The target is coiled-coil domain-containing protein 94 from Mesangiospermae.

Target sequence: MVRIMLPMSIRCNTCENCMCRGTKFNARKQEIPGETYMGIQIFRFYFKCNRCAAELTMRSDPQTADYIVGPEATRLNAEDEAAHEMIQPLQNLAL

Starting antibody Fv, with each chain numbered sequentially: VH: QVQLVQSGAEVRKPGASVTVSCKTSGYTFTRFPIVWVRQAPGQGLEWMGVIFPGNNNTYFAQKFKGRVTLTRDTSTSTVFMELSSLRSDDTAIYYCARLYNERYSSDPDANRDFWGQGTLVTVSS VL: DIVMTQSPLSLPVTPGEAASISCRSSQSLLQSNGNNLLDWYLQKPGQSPQLLIYLASNRATGVPHRFSGSGSGTEFTLKISRVEAEDVGVYYCMQLSEPPTFGQGTKVEIK

In silico complex, binder last:
């Protein structure tokens, strides 16, 4: 388990709870075997909605220097500046 | 109006280092990765490394690890490539290029690349 | 490293004819998000390379519709439906999964 901060705002698709950029979660970090971009390992993170406890996922995306939220949630403000000022591997978001 | 302008040709002796600059304009510098590719005379393209200017992460082809350094200066929107311990087979044209970024695909310029003009580096005794 | 193999290495064409270039990778380039990490480039004589097709099948902005890409996994094809004189140059495929590697290049010339 690692502690992470959300790099973007999201809405849970199960209960419609909104979780802001910077909200802290305990997450399970997983390497996706055999998936790299320019040699950079791609990771998936599993965490829970802080309202309904539905499982949420997020995949690192080195190609865009960003993160992709899984189908369990919807990214808010998809064009925000998170890619430029908070672009770090999710392992670097641990406190 | 996106533009990448590289520094001029360089001549070096074996064992020296060289730095090539790549000044970018016309787009948000931190949103797109910059790759470096070289081409020896009469040869194909060879990928060297990438820098992500937003977080300063860098990754390199195994052949160049330990000899190549990529840095950036966000205030001038410029990337620098330093190649050390030069050998004669490092003689090549060195290109910087801004990759596409599908995150910004509503902008037509995000769905293409842009290349610098190339910098000839000659390594000779 | 992933080895990229292009064929043919030399392709003389008559203007107006179709052309096809193959690229094979030593490992699958298909990822779990559905993307094939394979780009196509053209380097015209005396110029920097330029992107034609990204992620196997998407035409880059400004690239004429006569260029198309297809394929998945380990086998990819670039097609030019009607070759024009301005299409001469060297075509490269490049994989983006491991540290990128280019194919050897395919030189397209007007005969």
């Amino acid at each position: 388990m690692v502690r992470i901060m959300l790099p973007m705002s999201i809405r849970c698709n199960t209960c419609e709870n909104c979780m802001c950029r910077g909200t802290k979660f305990n997450a399970r970090k997983q390497e996706i075997p055999g998936e790299t971009y320019m040699g950079i390992q791609i990771f998936r993170f599993y965490f829970k909605c802080n309202r309904c406890a539905a499982e949420l996922t997020m995949r690192s995306d080195p190609q865009t220097a960003d993160y992709i939220v899984g189908p369990e949630a919807t990214r808010l403000n998809a064009e925000d500046e998170a890619a430029h000022e908070m672009i770090q591997p999710l392992q670097n978001l641990a406190l | 109006q996106v533009q990448l302008v590289q520094s001029g040709a360089e001549v070096r002796k074996p064992g020296a280092s060289v730095t090539v600059s790549c000044k970018t304009s016309g787009y948000t510098f931190t949103r797109f990765p910059i790759v470096w590719v070289r081409q020896a005379p009469g040869q194909g393209l060879e990928w060297m490394g990438v820098i992500f200017p937003g977080n300063n992460n860098t990754y390199f082809a195994q052949k160049f690890k330990g000899r190549v350094t990529l840095t950036r200066d966000t205030s001038t929107s410029t990337v620098f490539m330093e190649l050390s311990s030069l050998r004669s087979d490092d003689t090549a044209i060195y290109y910087c290029a801004r990759l596409y970024n599908e995150r910004y695909s509503s902008d037509p310029d995000a769905n293409r690349d842009f290349w610098g003009q190339g910098t000839l580096v000659t390594v000779s005794s | 490293d992933i080895v990229m193999t292009q064929s043919p290495l030399s392709l003389p064409v008559t203007p107006g004819e179709a052309a096809s270039i193959s690229c094979r990778s030593s490992q699958s380039l298909l990822q779990s998000n559905g993307n094939n990490l394979l780009d196509w480039y053209l380097q015209k004589p005396g110029q920097s390379p330029q992107l034609l097709i990204y992620l196997a099948s998407n035409r880059a902005t400004g690239v004429p519709h006569r260029f198309s890409g297809s394929g998945s996994g380990t086998e990819f094809t670039l097609k030019i439906s009607r070759v024009e004189a301005e299409d001469v140059g060297v075509y490269y495929c490049m994989q983006l999964s491991e540290p990128p590697t280019f194919g050897q290049g395919t030189k397209v010339e007007i005969k």

All structures and binding outcomes here are computed predictions, and none comes from an assay.

## Mutant 1: heavy Y104W

Heavy Tyr104, in CDR-H3, only grazes target Ala83. Following Y104W, predicted binding is essentially unaltered. The tryptophan finds no steady partner, and light Ser97 loses a backbone hydrogen bond with target Tyr37. The larger ring seems to have little to offer in this pose, and the starting design remains the current lead.

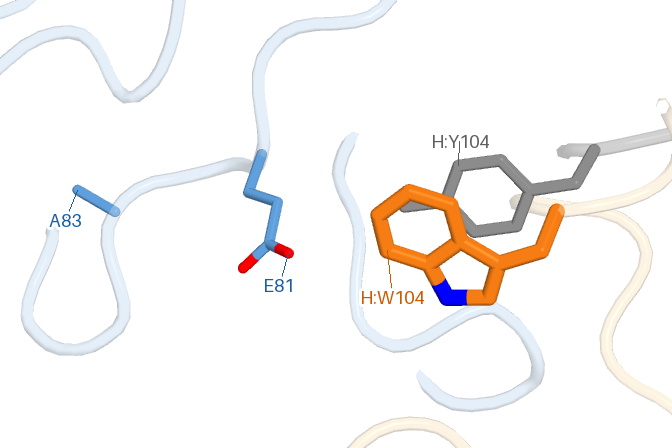
Heavy Y104W with target Glu81 and Ala83; close-ups show the old side chain in gray, the new one in orange and target residues in blue. Throughout, dashed lines are the polar contacts of just the one model drawn; the text goes by what most predictions agree on, which may be fewer bonds.

## Mutant 2: heavy Y100S/R103Y

In CDR-H3, heavy Tyr100 brushes target Gln63. Heavy Arg103 forms salt bridges with target Asp66 and Asp80, hydrogen-bonds to the Ala78 backbone and rests against Thr64 and Ala83, though it also lies near the like-charged Arg75.

In this model, Y100S/R103Y appears to leave the binder worse at binding the target. No reliable pose emerges. Losing the arginine's charge is a plausible cause, but the replacements are not separated here.

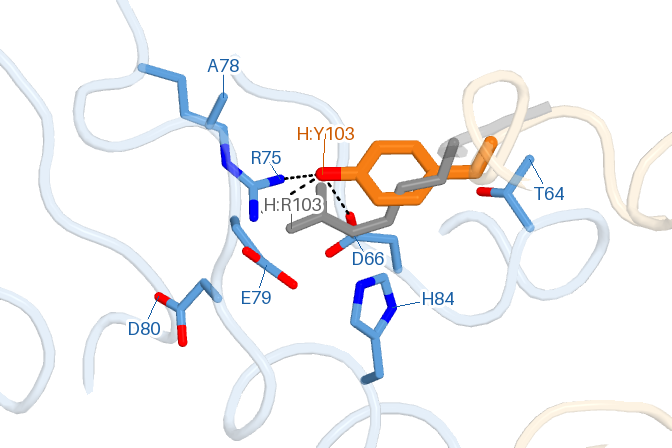
Heavy R103Y with target Thr64, Asp66, Arg75 and Asp80.

## Mutant 3: heavy F52G/R103W

Heavy Phe52, in CDR-H2, lies against target Ile40, while heavy Arg103 pairs with the two target aspartates. The F52G/R103W substitution sharply reduces predicted affinity. The model cannot place the binder with confidence, perhaps because a hydrophobic contact and the salt bridges are removed together.

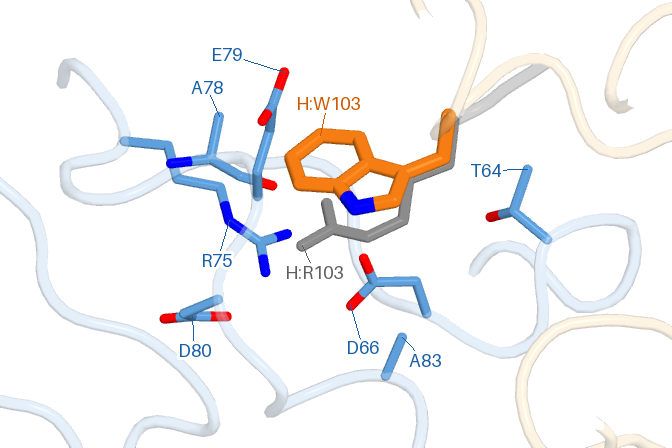
Heavy R103W overlaid on the current lead's pose, with target Thr64, Asp66, Arg75 and Asp80.

## Mutant 4: heavy R103T

This mutant changes only heavy Arg103, the partner of target Asp66 and Asp80. Following R103T, predicted binding is reduced. The pose is again uncertain, so this replacement alone is enough to unsettle it. Short, neutral threonine presumably lacks the reach and charge to engage the aspartates.

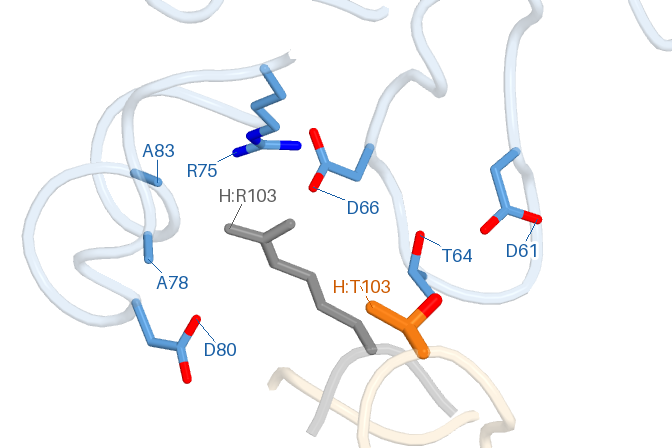
Heavy R103T with target Asp61, Thr64, Asp66 and Asp80.

## Mutant 5: heavy F52H/R103S, light N33S

Heavy Phe52 contacts target Ile40, heavy Arg103 holds its salt bridges, and light Asn33, in CDR-L1, leans on target Arg59. In this model, the three replacements appear to leave the binder much worse at binding the target. No dependable pose is found. Both large drops so far change heavy Phe52 along with Arg103, which suggests that the losses compound.

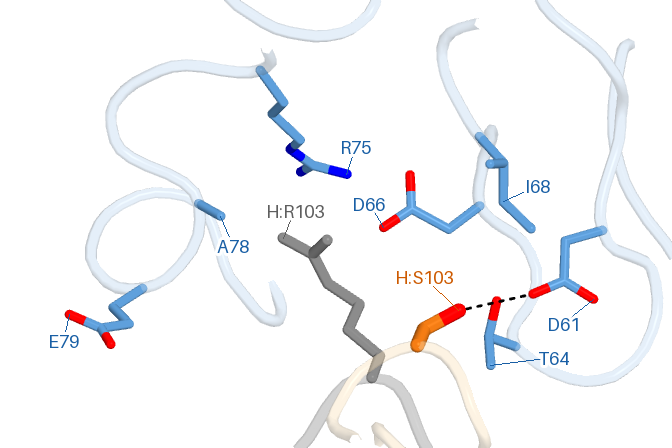
Heavy R103S with target Asp61, Thr64, Asp66 and Arg75.

## Mutant 6: heavy F52L/Y104T

Heavy Phe52 sits against target Ile40, and heavy Tyr104 skims target Ala83. The F52L/Y104T substitution is about neutral with respect to predicted affinity, and is not kept.

The leucine contacts target Tyr37, Ile40 and Pro62, while the threonine has no steady partner. Heavy Arg103 gains a salt bridge with target Asp61. Leucine seems large and hydrophobic enough to stand in for the ring.

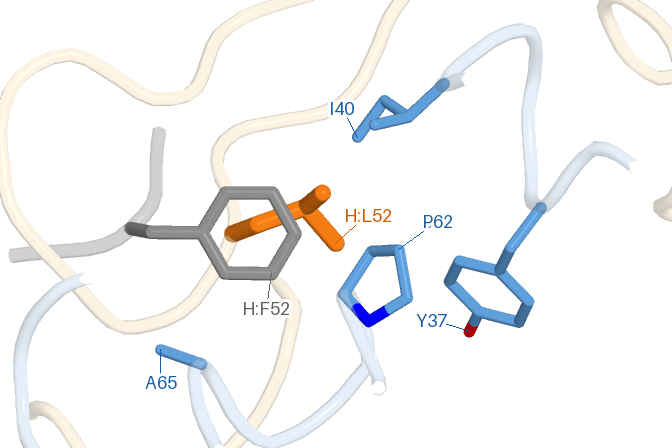
Heavy F52L with target Tyr37, Ile40, Pro62 and Ala65.

## Mutant 7: heavy V50F/Y100R, light P99L

Heavy Val50, in CDR-H2, contacts target Met38, and heavy Tyr100 grazes target Gln63. Light Pro99, in CDR-L3, rests on target Gly39. Following these replacements, predicted binding is enhanced, and this mutant becomes the current lead.

The pose shifts. Heavy Phe50 spans target Met38 and Ile40, heavy Arg100 hydrogen-bonds to target Gln63 through its backbone, and light Leu99 makes only faint contact. Heavy Asn101 and Glu102 also engage that glutamine, while light Ser32 loses its hydrogen bonds to target Glu35. Better coverage of the hydrophobic loop is a plausible explanation, but no replacement is isolated.

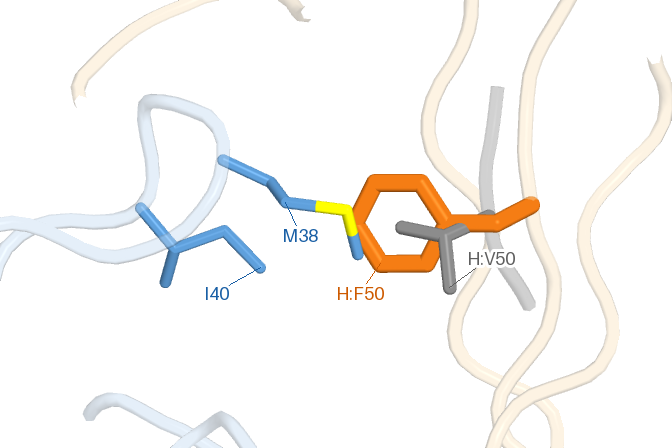
Heavy V50F with target Met38 and Ile40.

## Mutant 8: heavy R31I/Y59H, light L99Q

Heavy Arg31, in CDR-H1, now only brushes target Thr64, Glu79 and Glu81. Heavy Tyr59, in CDR-H2, contacts target Ile40, and light Leu99 skims target Met38 and Gly39.

In this model, the mutant appears no better or worse at binding the target, and the current lead stands. The histidine keeps the Ile40 contact, and the other two side chains remain marginal, which probably explains the tolerance.

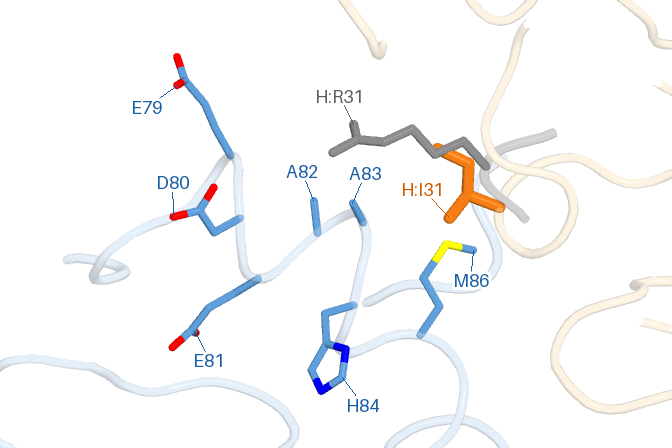
Heavy R31I with target Glu79, Asp80 and Glu81.

## Mutant 9: heavy F52I/Y59T, light L99R

Heavy Phe52 now covers target Ile40, Pro62 and Ala65. Heavy Tyr59 also meets target Ile40, while light Leu99 is peripheral. The combined substitution is roughly neutral for predicted affinity and is not adopted.

The isoleucine retains target Pro62 and Ala65, and the threonine and arginine hardly reach the target. Packing around target Ile40 thins, possibly offset by a new contact between heavy Pro33 and target Gln63.

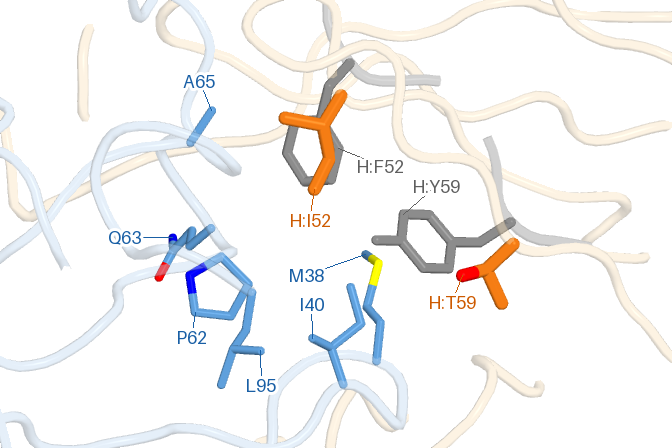
Heavy F52I/Y59T with target Met38, Ile40, Pro62 and Ala65.

## Mutant 10: heavy E102D

Heavy Glu102, in CDR-H3, hydrogen-bonds to target Gln63. Following E102D, predicted binding is enhanced, and the mutant takes over as the current lead.

The aspartate bonds to the glutamine through its backbone, while heavy Arg100 gives up its own bond there. Heavy Phe52 gains a contact with target Thr64 as heavy Asn101 loses one, and light Glu98 gains a backbone hydrogen bond with target Gly39. With charge unchanged, the shorter side chain may let the loops seat better.

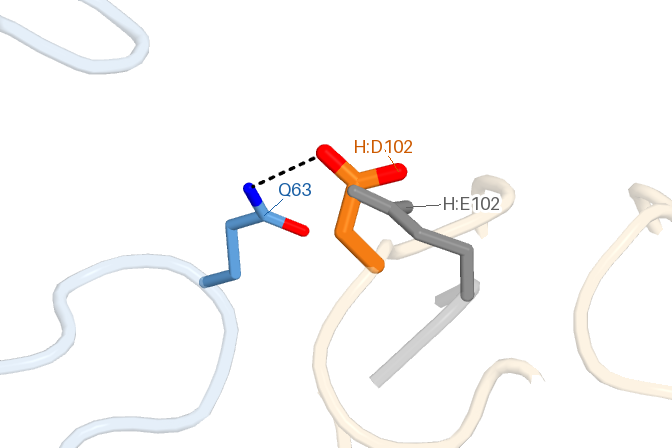
Heavy E102D with target Gln63.

## Mutant 11: light Q31R

Light Gln31, in CDR-L1, lies against target Glu35 and hydrogen-bonds to the Thr36 backbone. In this model, Q31R appears to leave the binder far worse at binding the target.

The arginine still touches target Glu35 but forms no salt bridge, and bonds to the Gly34 backbone instead. Light Ser32 trades its bonds to target Pro33 and Gly34 for bonds to Glu35. The longer side chain may disturb the fit between the loops, although the contacts do not explain so large a drop.

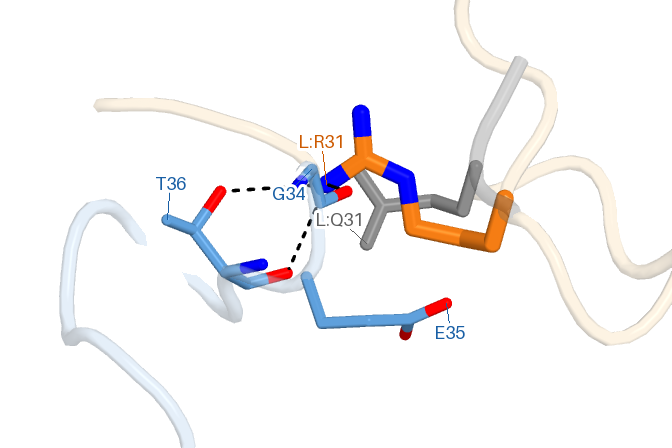
Light Q31R with target Gly34, Glu35 and Thr36.

## Mutant 12: light L99I

Light Leu99 makes glancing contact with target Met38 and Gly39. The L99I substitution is about neutral with respect to predicted affinity, so leucine stays. Isoleucine is equally peripheral, and heavy Phe52 loses its contact with target Thr64. Side-chain shape seems to matter little at light position 99.

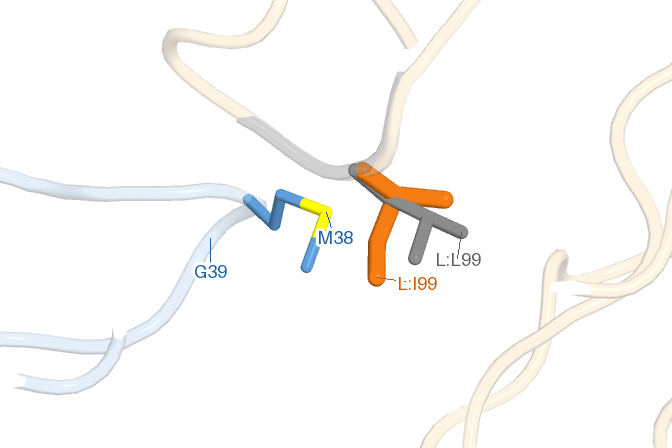
Light L99I with target Met38 and Gly39.

## Mutant 13: heavy F52V

In the current lead, heavy Phe52 contacts target Ile40, Pro62, Thr64 and Ala65. Following F52V, predicted binding is reduced. Valine retains only Ala65, and new contacts from heavy Pro33 and Arg103 do not compensate. It is probably too small for a space where leucine and isoleucine are tolerated in combination with other changes.

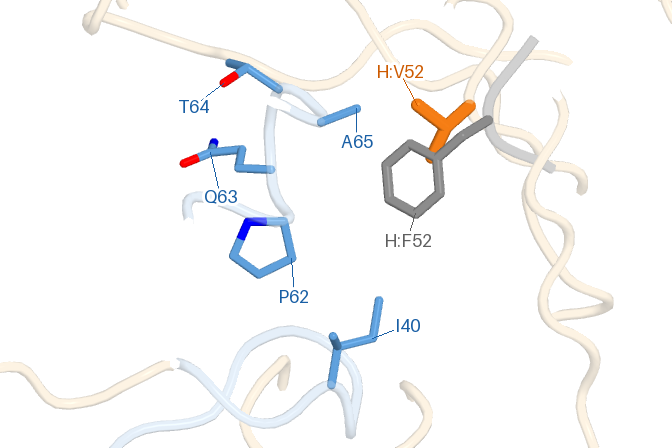
Heavy F52V with target Ile40, Pro62, Thr64 and Ala65.

## Mutant 14: heavy N101Y, light S32N

Heavy Asn101, in CDR-H3, rests against target Gln63. Light Ser32, in CDR-L1, lies on target Gly34 and hydrogen-bonds to the backbone of Pro33 and Gly34. In this model, the pair appears to leave the binder better at binding the target, making it the current lead.

The tyrosine covers target Gln63 and Thr64, while the asparagine repeats the serine's contacts. Heavy Phe32 also reaches target Thr64, as heavy Phe52, Arg103 and Tyr104 leave it. The broad tyrosine ring may supply the gain, but neither replacement is tested alone.

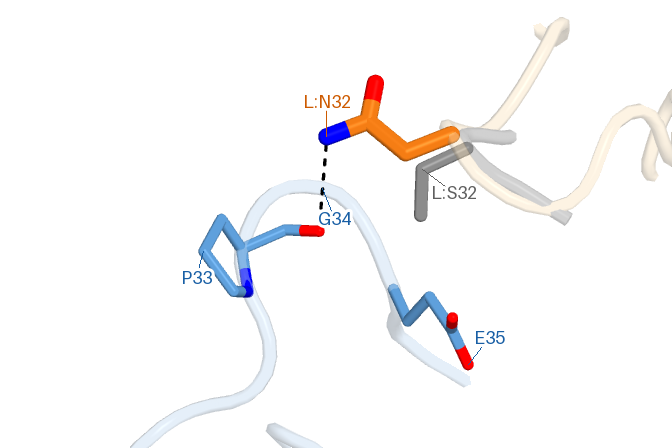
Light S32N with target Pro33, Gly34 and Glu35.

## Mutant 15: heavy P33L

Heavy Pro33, in CDR-H1, lightly touches target Met38, Pro62 and Gln63. The P33L substitution reduces predicted affinity. Leucine makes firmer contact with target Met38, so packing does not explain the loss. Proline's rigid backbone may help to shape this part of the binder.

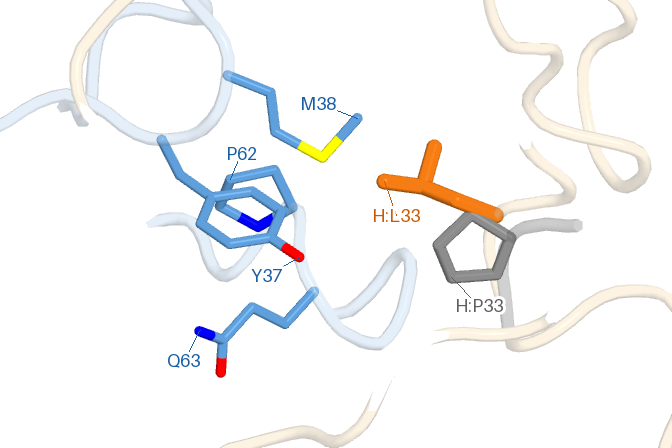
Heavy P33L with target Tyr37, Met38, Pro62 and Gln63.

## Mutant 16: heavy F52H/Y104W, light L96G

Heavy Phe52 covers target Ile40, Pro62 and Ala65, and heavy Tyr104 grazes target Asp66. Light Leu96, in CDR-L3, lies against target Met38 and shares a backbone hydrogen bond with it. Following these replacements, predicted binding is reduced.

The histidine touches target Ala65 and bonds to its backbone, but leaves Ile40 and Pro62. The glycine keeps only the backbone bond. The tryptophan reaches target Thr64, which heavy Tyr101 loses. Diminished hydrophobic packing seems the likeliest cause.

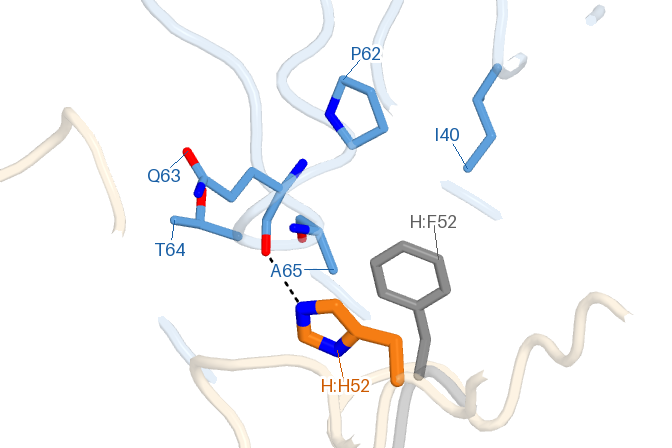
Heavy F52H with target Ile40, Pro62 and Ala65.

## Mutant 17: heavy Y104W

Heavy Tyr104, which only skims target Asp66, is changed alone. In this model, Y104W appears to leave the binder better at binding the target, and it is kept.

The tryptophan settles against target Thr64, and heavy Arg103 regains contact there. The same replacement is neutral in the starting design, so the intervening changes have probably brought the threonine within reach of the larger ring.

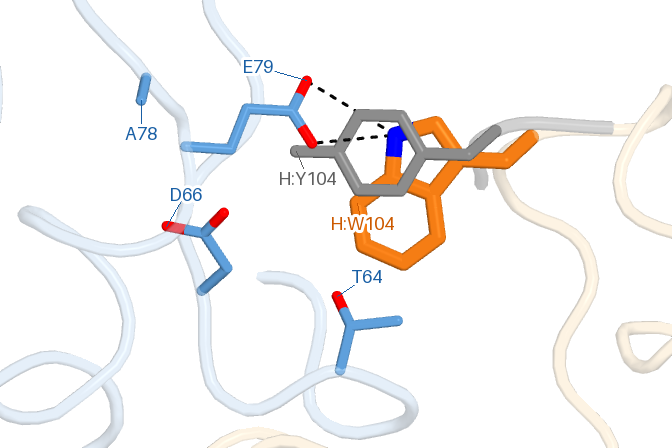
Heavy Y104W with target Thr64, Asp66, Ala78 and Glu79.

## The resulting design

Mutant 17 is the best overall, with a confidently modelled interface and far better predicted binding than the start. It carries heavy V50F/Y100R/N101Y/E102D/Y104W and light S32N/P99L.

Final sequence: VH: QVQLVQSGAEVRKPGASVTVSCKTSGYTFTRFPIVWVRQAPGQGLEWMGFIFPGNNNTYFAQKFKGRVTLTRDTSTSTVFMELSSLRSDDTAIYYCARLRYDRWSSDPDANRDFWGQGTLVTVSS VL: DIVMTQSPLSLPVTPGEAASISCRSSQSLLQNNGNNLLDWYLQKPGQSPQLLIYLASNRATGVPHRFSGSGSGTEFTLKISRVEAEDVGVYYCMQLSELPTFGQGTKVEIK

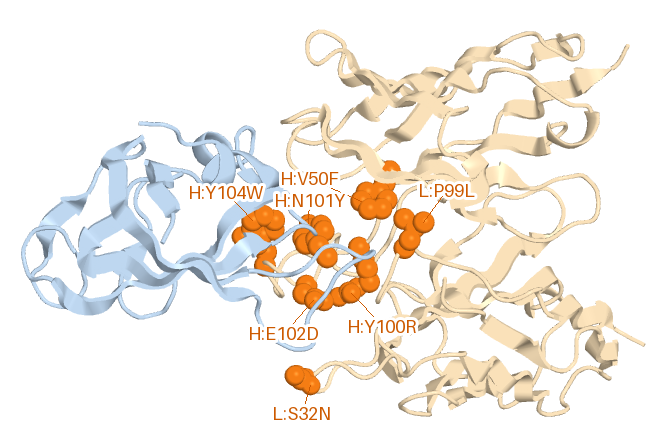
The final complex, with the target in pale blue, the binder in pale orange and side chains that differ from the start as orange spheres.

## What this target wants

The predictions favor large hydrophobic side chains around target Met38 and Ile40, supplied by heavy Trp47, Phe50, Phe52 and Tyr59 and light Leu96 and Pro100. At the target's Gln63–Thr64 loop, they favor aromatic cover from heavy Phe32, Tyr101 and Trp104, with aspartate preferred over glutamate at heavy 102. Heavy 103 is best left as arginine, which pairs with target Asp66.

Along target Pro33–Gly39, the favored design relies on hydrogen bonds, mostly to the target backbone, from light Gln31, Asn32 and residues 96–98. Light 99 tolerates varied side chains, as heavy 31 seems to.

The predictions argue against removing heavy Arg103, shrinking heavy 52 to valine, exchanging heavy Pro33 for leucine, or placing arginine at light 31 despite the neighboring target Glu35. Polar residues at heavy 52 also look unpromising, though the evidence comes only from combined replacements.